# Designing an antibody Fv against desulfoferrodoxin

The target is desulfoferrodoxin from Candidatus Onthousia, possibly a single domain of it: MKIYVCKKCGNVILKLEDKSEALVCCGEKMTLVEANTTEAATEKHLPVYEIKDGMINIKVGEVEHPMTDEHYISFIILASDDNYMIKKLTAGDKPEASFPYDKSYNKIYAYCNLHSLWLTEIK

The starting Fv, with VH and VL each numbered sequentially: VH: QVQLKQSGPGLVQPSQSLSITCTVSGFSLNDYAIHWVRQSPGKGLEWLGLIISDEEIEYSPAFISRLSISEDNSKSQVFFKMNSLQADDTAIYFCARGPKGGGNKAMYYWGQGTSVTVSS VL: DIVMTQSQKFMSTTVGDRVSITCKASQNVESFLAWYQQKPGQSPKLLIYSATKRRTGVPDRFTGSGSGTDFTLTISNMQSEDLADYFCQQLKPQPPYTFGGGTKLEIK

Computed backbone of the complex, before any changes:
């Protein structure tokens, strides 16, 4: 899974087909985001989860992340090799998502507008 | 609570330098941008520059030759210095906090303002 | 530089009225537009960001609309505490981030 961001305007894209490297936004090449590389509080950013009754319940993180206009979790993704489920969030929402779950799903991503991409692998 | 407190008012003689310190509390300078804006009766609100980090500073082209913005994160302070002041630089100078990036640079929190008079 | 024009420098109004303040950009600024309120002797206060989104805590009688070059701040059911100066600012991601000249709301 490849996620790119524009440092200038904050556009975030998910690249579904990996063809050209020519992704330009605001006059400059978009930046490929690598998960878990930003120095910030892991207890507020790493997704935590509970699987129960065919559902996965996700929170970001063990300590609740802020959800203000300026500092928020923008989306949560549950991923497998072939499928994604995405919950978009905005300021004032709880930093949470619930999805139907099966064991093919093995990764949870959360994106913070200030502290970038965070990944928890499902065990 | 989020606060931005600016150094007191200043009287500056022509051709001298202006220095203002913006001391912040309730947030980390690592997470937000600090803008500088001035307001005068003749020119209204003018955006002067911003600092995100020591490596990410933006200046208005009109001021870039005589303006420097810096910070000391350990003291929660942002420093504004403008050289070669003239009478038309008389204004109220503000520091203001906005988001670090992500397409929203609106200024959510403002300092109280520093009134600056340039007189001979 | 992108020039922001607020063609009405003064507007007269009464409590309970619907007031619309306009702002025009010299170039397409998409939705990178903020609105501020300023009362005498105070710092500006953010009302609207991204052209249409209210800052948390701003009353719902304040509405931002428009995109591209033409923007409007609408105040429905005008209150006495809404008498102030109003400024737009374009925030297209390239400096400088320029302001409009302001619109002052006055009592009729």
């Amino acid at each position: 899974m490849k996620i790119y961001v524009c440092k200038k305007c904050g556009n975030v894209i998910l690249k579904l087909e990996d063809k050209s490297e020519a992704l330009v936004c605001c006059g400059e090449k978009m930046t490929l985001v690598e998960a878990n590389t930003t120095e910030a509080a892991t207890e507020k950013h790493l997704p935590v989860y509970e699987i129960k009754d065919g559902m996965i319940n996700i929170k970001v993180g063990e300590v609740e992340h802020p959800m203000t206009d300026e500092h928020y979790i923008s989306f949560i993704i549950l991923a497998s090799d072939d499928n994604y489920m995405i919950k978009k969030l905005t300021a004032g929402d709880k930093p949470e998502a619930s999805f139907p779950y099966d064991k093919s799903y093995n990764k949870i991503y959360a994106y913070c507008n200030l502290h970038s991409l965070w990944l928890t692998e499902i065990k | 609570q989020v606060q931005l407190k600016q150094s007191g008012p200043g009287l500056v003689q022509p051709s001298q330098s202006l220095s203002i310190t913006c001391t912040v509390s309730g947030f980390s300078l690592n997470d937000y941008a600090i803008h500088w804006v001035r307001q005068s009766p003749g020119k209204g609100l003018e955006w002067l520059g911003l600092i995100i980090s020591d490596e990410e500073i933006e200046y208005s082209p009109a001021f870039i030759s005589r303006l420097s913005i810096s910070e000391d994160n350990s003291k929660s302070q942002v420093f504004f210095k403008m050289n070669s002041l003239q009478a038309d630089d008389t204004a109220i100078y503000f520091c203001a906090r906005g988001p670090k990036g992500g397409g929203n640079k609106a200024m959510y929190y403002w300092g109280q303002g520093t009134s600056v008079t340039v007189s001979s | 530089d992108i020039v922001m024009t607020q063609s009405q420098k003064f507007m007269s109004t009464t409590v309970g009225d619907r007031v619309s303040i306009t702002c025009k950009a010299s170039q397409n600024v998409e939705s990178f537009l903020a609105w501020y309120q300023q009362k005498p002797g105070q710092s500006p206060k953010l009302l609207i960001y991204s052209a249409t989104k209210r800052r948390t805590g701003v009353p719902d009688r304040f509405t931002g609309s428009g995109s591209g070059t033409d923007f409007t701040l609408t105040i429905s059911n005008m209150q006495s505490e809404d008498l102030a100066d109003y400024f737009c600012q374009q925030l297209k991601p390239q400096p400088p981030y320029t302001f409009g000249g302001g619109t002052k709301l006055e009592i009729k």

All structures and binding effects described here are computational predictions, not measurements.

Trial 1. VH G102Y and G103H, in CDR-H3, are predicted to diminish binding sharply. In the starting design, G102 grazes target C9 and G10, while G103 forms a backbone-to-backbone hydrogen bond with C9. The variant cannot be placed reliably on the target. Glycine lets backbones approach closely, so the two rings may crowd this spot.

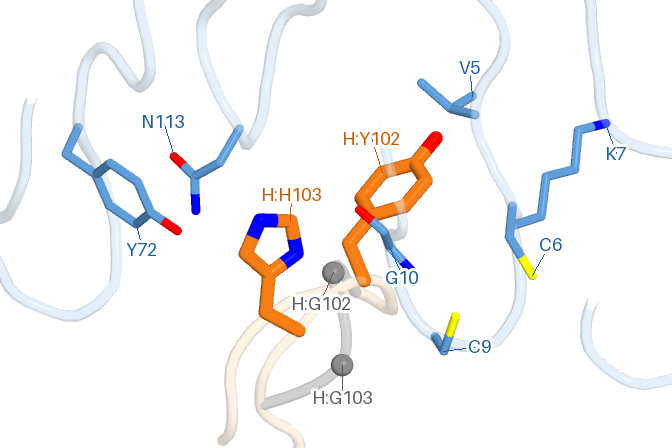
VH G102Y and G103H near target K7, C9, G10 and Y72, with old side chains gray, new ones orange and target residues blue. Throughout, dashed lines are the polar contacts of just the one model drawn; the discussion ignores those that don't recur across predictions.

Trial 2. With VH Y32L in CDR-H1 and VH G103A, predicted binding falls steeply. Y32 lies against target E70, and leucine lacks its flat face and hydroxyl. Alanine adds only a methyl but restricts the backbone that bonds to target C9. No dependable pose emerges, and either substitution could be responsible.

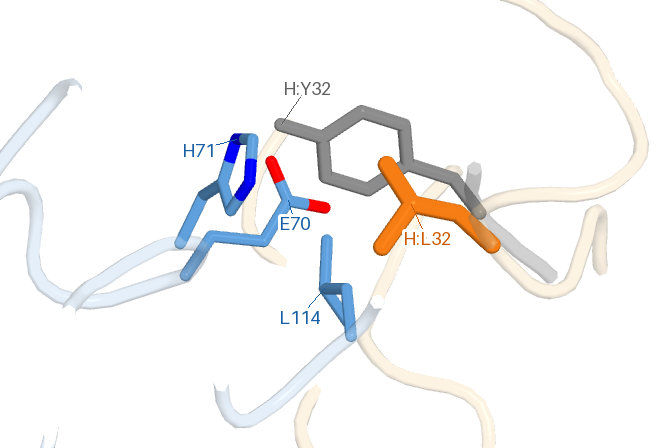
VH Y32L beside target E70, H71 and L114.

Trial 3. VH G98P and Y109F, both in CDR-H3, are predicted to diminish binding greatly. The original residues only brush target E70, and the variant's position is uncertain, so contacts explain little. Proline might bend the loop between VH R97, which forms a salt bridge with E70, and VH P99, which rests against it.

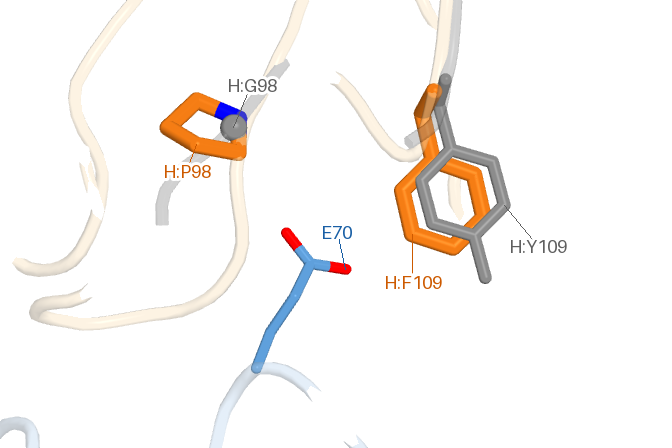
VH G98P and Y109F near target E70, overlaid on the earlier design's pose.

Trial 4. On its own, VH Y108L brings a large predicted loss of binding. This CDR-H3 tyrosine lies against target D69 and E70, and with leucine no convincing complex forms. A broad ring with a polar tip probably suits these acidic residues better than a branched hydrocarbon.

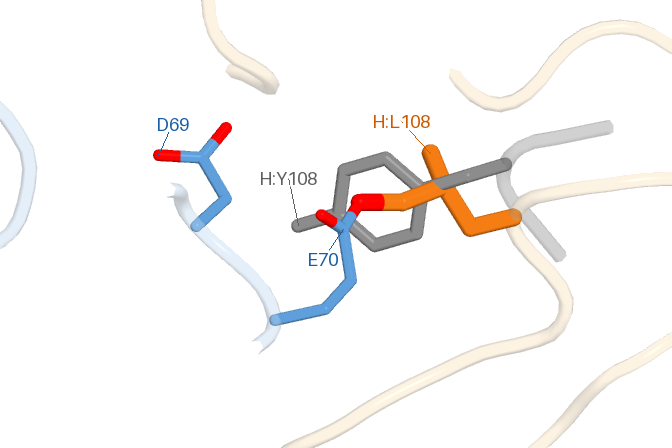
VH Y108L beside target D69 and E70.

Trial 5. VL F32L in CDR-L1 and VL R54E in CDR-L2 are predicted to diminish binding. F32 covers target C9, while R54 is barely within reach of target D69. The new pose is unreliable. Losing the ring on the cysteine could matter, as could adding negative charge near an aspartate.

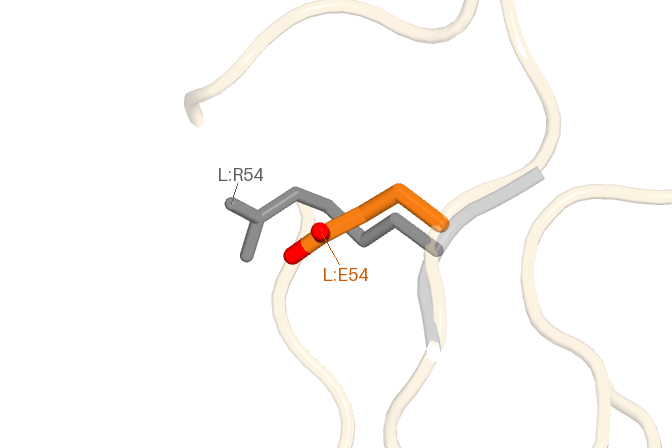
Close-up of VL R54E, with no target residue near enough to draw.

Trial 6. Pairing VH Y108S with VL R55T in CDR-L2 is predicted to diminish binding severely. Serine removes the ring from target D69 and E70, and threonine removes a positive charge at the fringe of D69. Although the pose is uncertain and the effects are mixed, the result agrees with trial 4: a hydroxyl seems no replacement for the whole tyrosine.

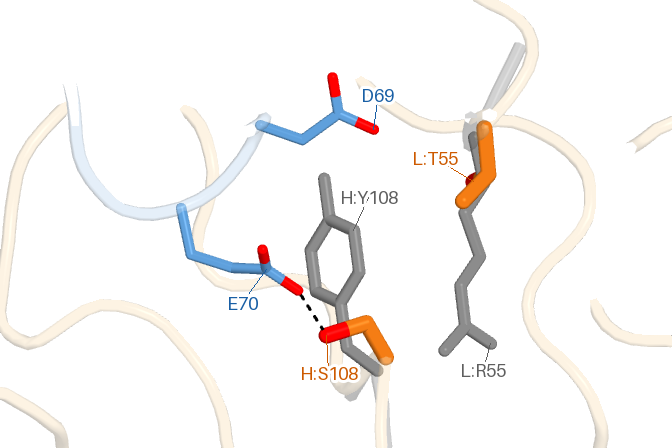
VH Y108S and VL R55T near target D69 and E70.

Trial 7. For VH D31W in CDR-H1 with VH G102W, the prediction is much weaker binding. D31 touches target L114 and hydrogen-bonds to target H115, a role tryptophan is poorly equipped to copy. The second tryptophan puts bulk beside target C9 and G10, as in trial 1. Without a trustworthy pose, both explanations remain tentative.

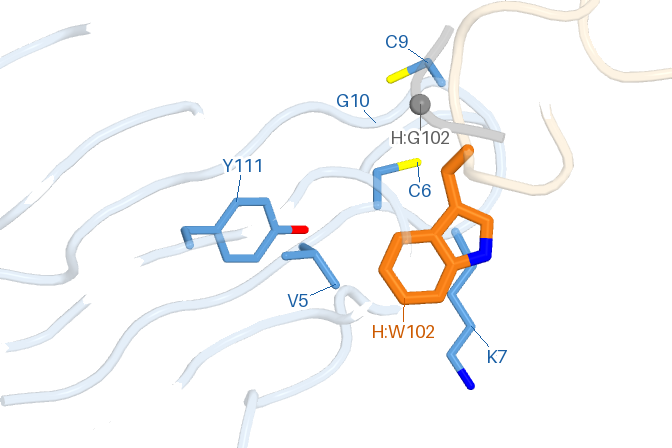
VH G102W near target K7, C9, G10 and Y111.

Trial 8. VL P95S, in CDR-L3, leaves predicted binding essentially unchanged. Neither proline nor serine keeps a steady hold on the target, which may explain the tolerance. VH Y32 picks up a contact with target L114 to no evident benefit, and the starting design remains the current lead.

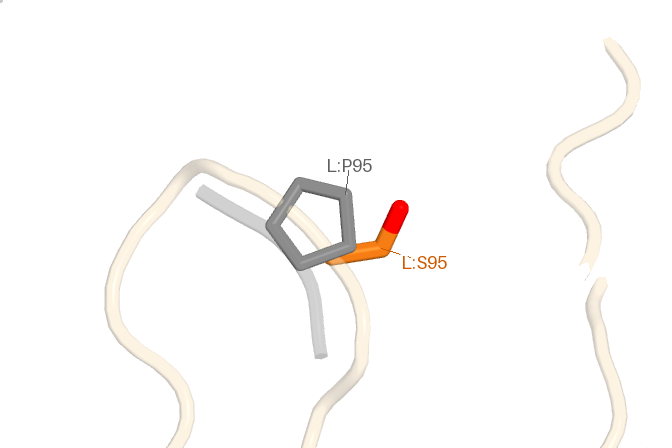
Close-up of VL P95S, with no target residue near enough to draw.

Trial 9. VH D54G in CDR-H2 and VL Q94N in CDR-L3 are predicted to boost binding. VH position 54 has no lasting target contact before or after. Q94 has none either, but N94 hydrogen-bonds to target K8. The shorter amide may be better placed to meet the lysine, though an indirect effect of the glycine is also possible. Both substitutions enter the current lead.

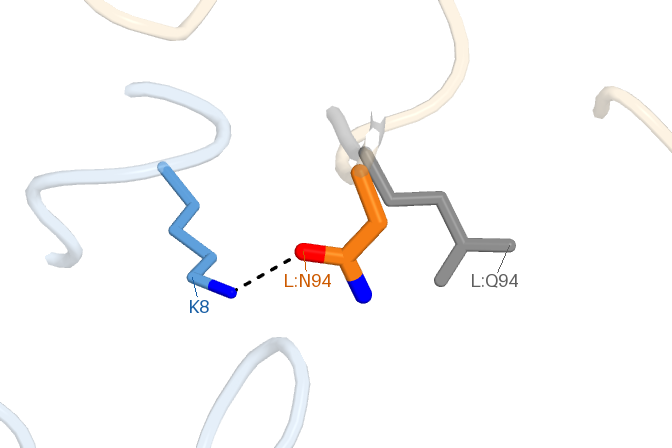
VL Q94N beside target K8.

Trial 10. VH G98T with VL K92Y, in CDR-L3, gives a further predicted boost. T98 only skims target E70, as glycine does, and VL position 92 stays out of steady contact. The changes appear elsewhere: VH D31 settles against target H115, VH G102 makes a backbone-to-backbone hydrogen bond with target K8, and VH N104 bonds to the backbone of target D69. VL P93 loses contact with target C9. The pair may reshape the loops, and both are carried forward.

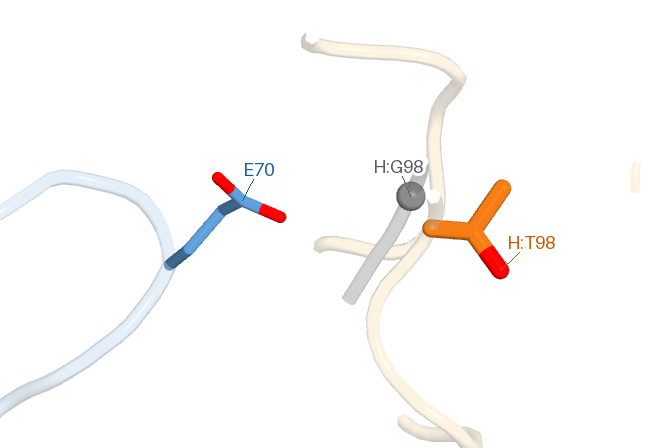
VH G98T beside target E70.

Trial 11. VL R55S is predicted to diminish binding relative to the current lead. Arginine and serine both make only marginal contact with target D69, so packing does not explain the loss. Charges act at a distance, and arginine may help attract the acidic loop, which would also fit trial 6.

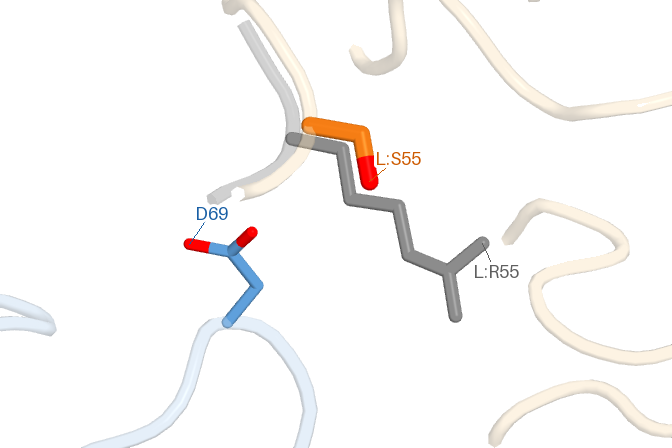
VL R55S beside target D69.

Trial 12. Combining VH Y32S with VL P93L in CDR-L3 is predicted to diminish binding drastically. In the current lead, Y32 spans target E70 and L114, while P93 sits against target K8 and C26. Serine is probably too small for the first role, and leucine lacks proline's compact rigidity for the second. The variant has no credible pose to show which matters more.

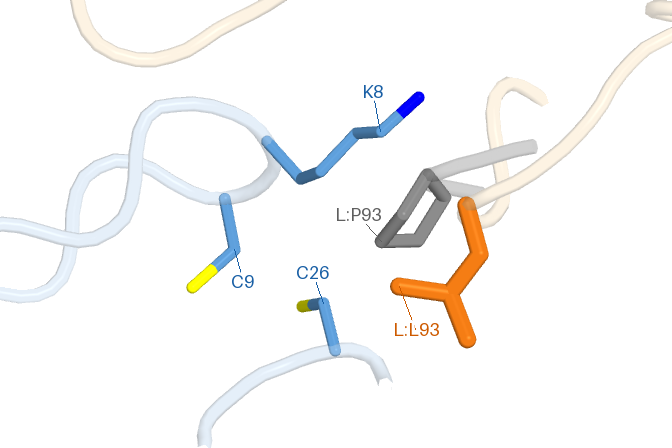
VL P93L near target K8, C9 and C26, overlaid on the earlier design's pose.

Trial 13. The single substitution VH I52L, in CDR-H2, is predicted to boost binding. Neither isomer contacts the target steadily. However, VH K100 now lies against target L114, VH N104 meets target Y72, and VL P93 regains target C9, while the bond from VH G102 to target K8 disappears. Moving the side chain's branch point may reposition neighboring loops. This variant becomes the current lead.

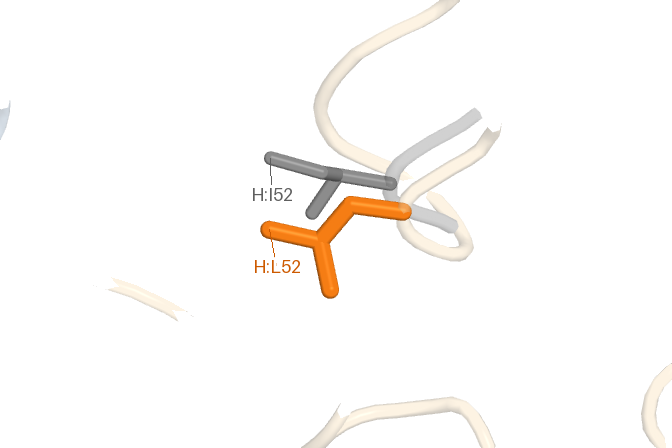
Close-up of VH I52L, with no target residue near enough to draw.

Trial 14. VH T98S and VL F32L together are predicted to diminish binding heavily. S98 still grazes target E70, but L32 fails to keep phenylalanine's contact with target C9. VH K100 also leaves target L114, and VH N104 loses target D69 and Y72. F32L features in trial 5 too, suggesting that the ring matters, although threonine's methyl could also support CDR-H3.

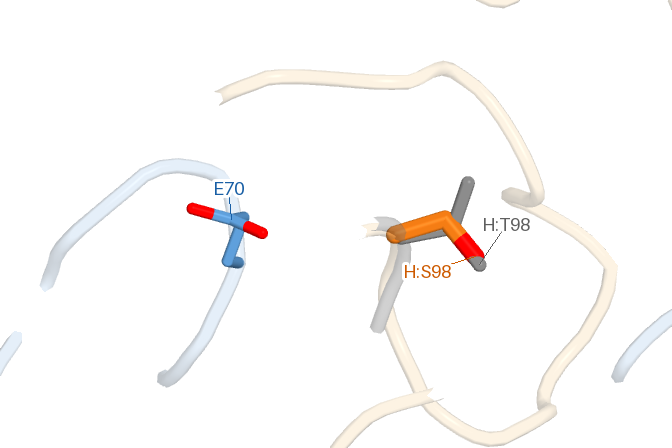
VH T98S beside target E70.

Trial 15. VH G103H alone produces a large drop in predicted binding. In the current lead, G103 only brushes target C9 and G10. Histidine forms a backbone-to-backbone hydrogen bond with C9, and VH G102 regains its bond to target K8, but VH K100 loses target L114 and VH N104 loses target Y72. Extra hydrogen bonds apparently do not compensate for this packing. Together with trials 1 and 2, this suggests the loop needs glycine's small size or flexibility here.

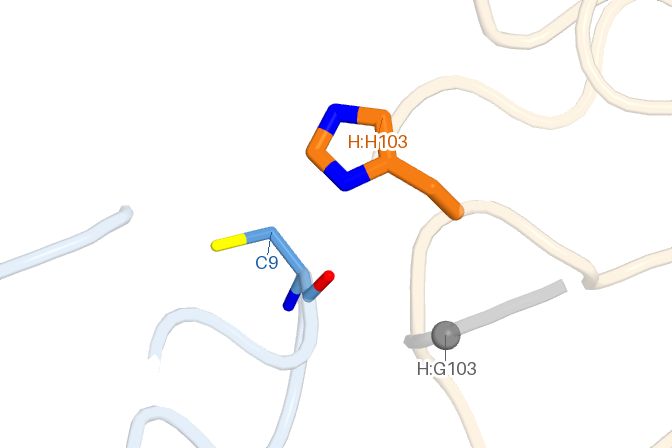
VH G103H beside target C9.

The best design is the one from trial 13, carrying VH I52L, D54G and G98T and VL K92Y and Q94N. It is predicted to bind far better than the starting design, through a confidently modelled interface.

Final sequences: VH: QVQLKQSGPGLVQPSQSLSITCTVSGFSLNDYAIHWVRQSPGKGLEWLGLILSGEEIEYSPAFISRLSISEDNSKSQVFFKMNSLQADDTAIYFCARTPKGGGNKAMYYWGQGTSVTVSS VL: DIVMTQSQKFMSTTVGDRVSITCKASQNVESFLAWYQQKPGQSPKLLIYSATKRRTGVPDRFTGSGSGTDFTLTISNMQSEDLADYFCQQLYPNPPYTFGGGTKLEIK

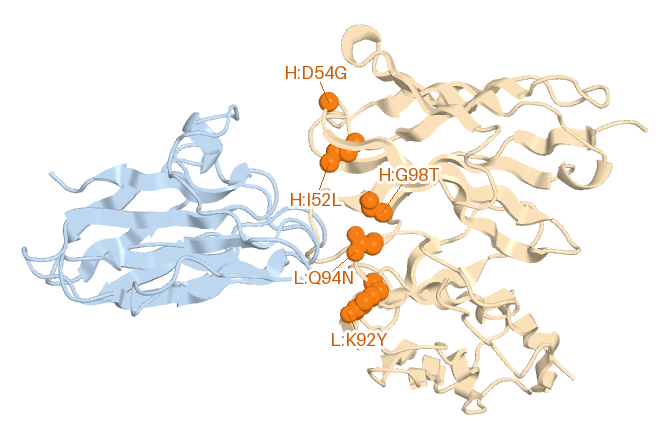
The final complex, with the target pale blue, the binder pale orange and side chains that differ from the start as orange spheres.

The predictions favor a binder that surrounds target D69 and E70 with aromatic rings, hydrogen-bond donors and positive charge. VH R97 supplies the salt bridge to E70, while VH Y32, P99 and Y108 pack around it. VL Y49 and T56 hydrogen-bond to D69, and VH N104 holds its backbone while touching target Y72. Single substitutions support keeping tyrosine at VH 108 and arginine at VL 55.

Around target K8, C9 and C26, the favored arrangement is a ring at VL F32, a compact proline at VL P93 and a short amide at VL N94. Target L114 is covered by VH Y32 and K100, and target H115 has a small polar partner in VH D31. Behind these contacts, VH L52 appears to help indirectly, as may VH G54, VH T98 and VL Y92, which are introduced only in pairs.

The predictions argue against replacing VH G103, shrinking the contacting aromatic residues or removing positive charge near the acidic loop. More tentatively, since the evidence comes from paired substitutions, they also disfavor bulk at VH 31 and 102, proline at VH 98 and leucine at VL 93.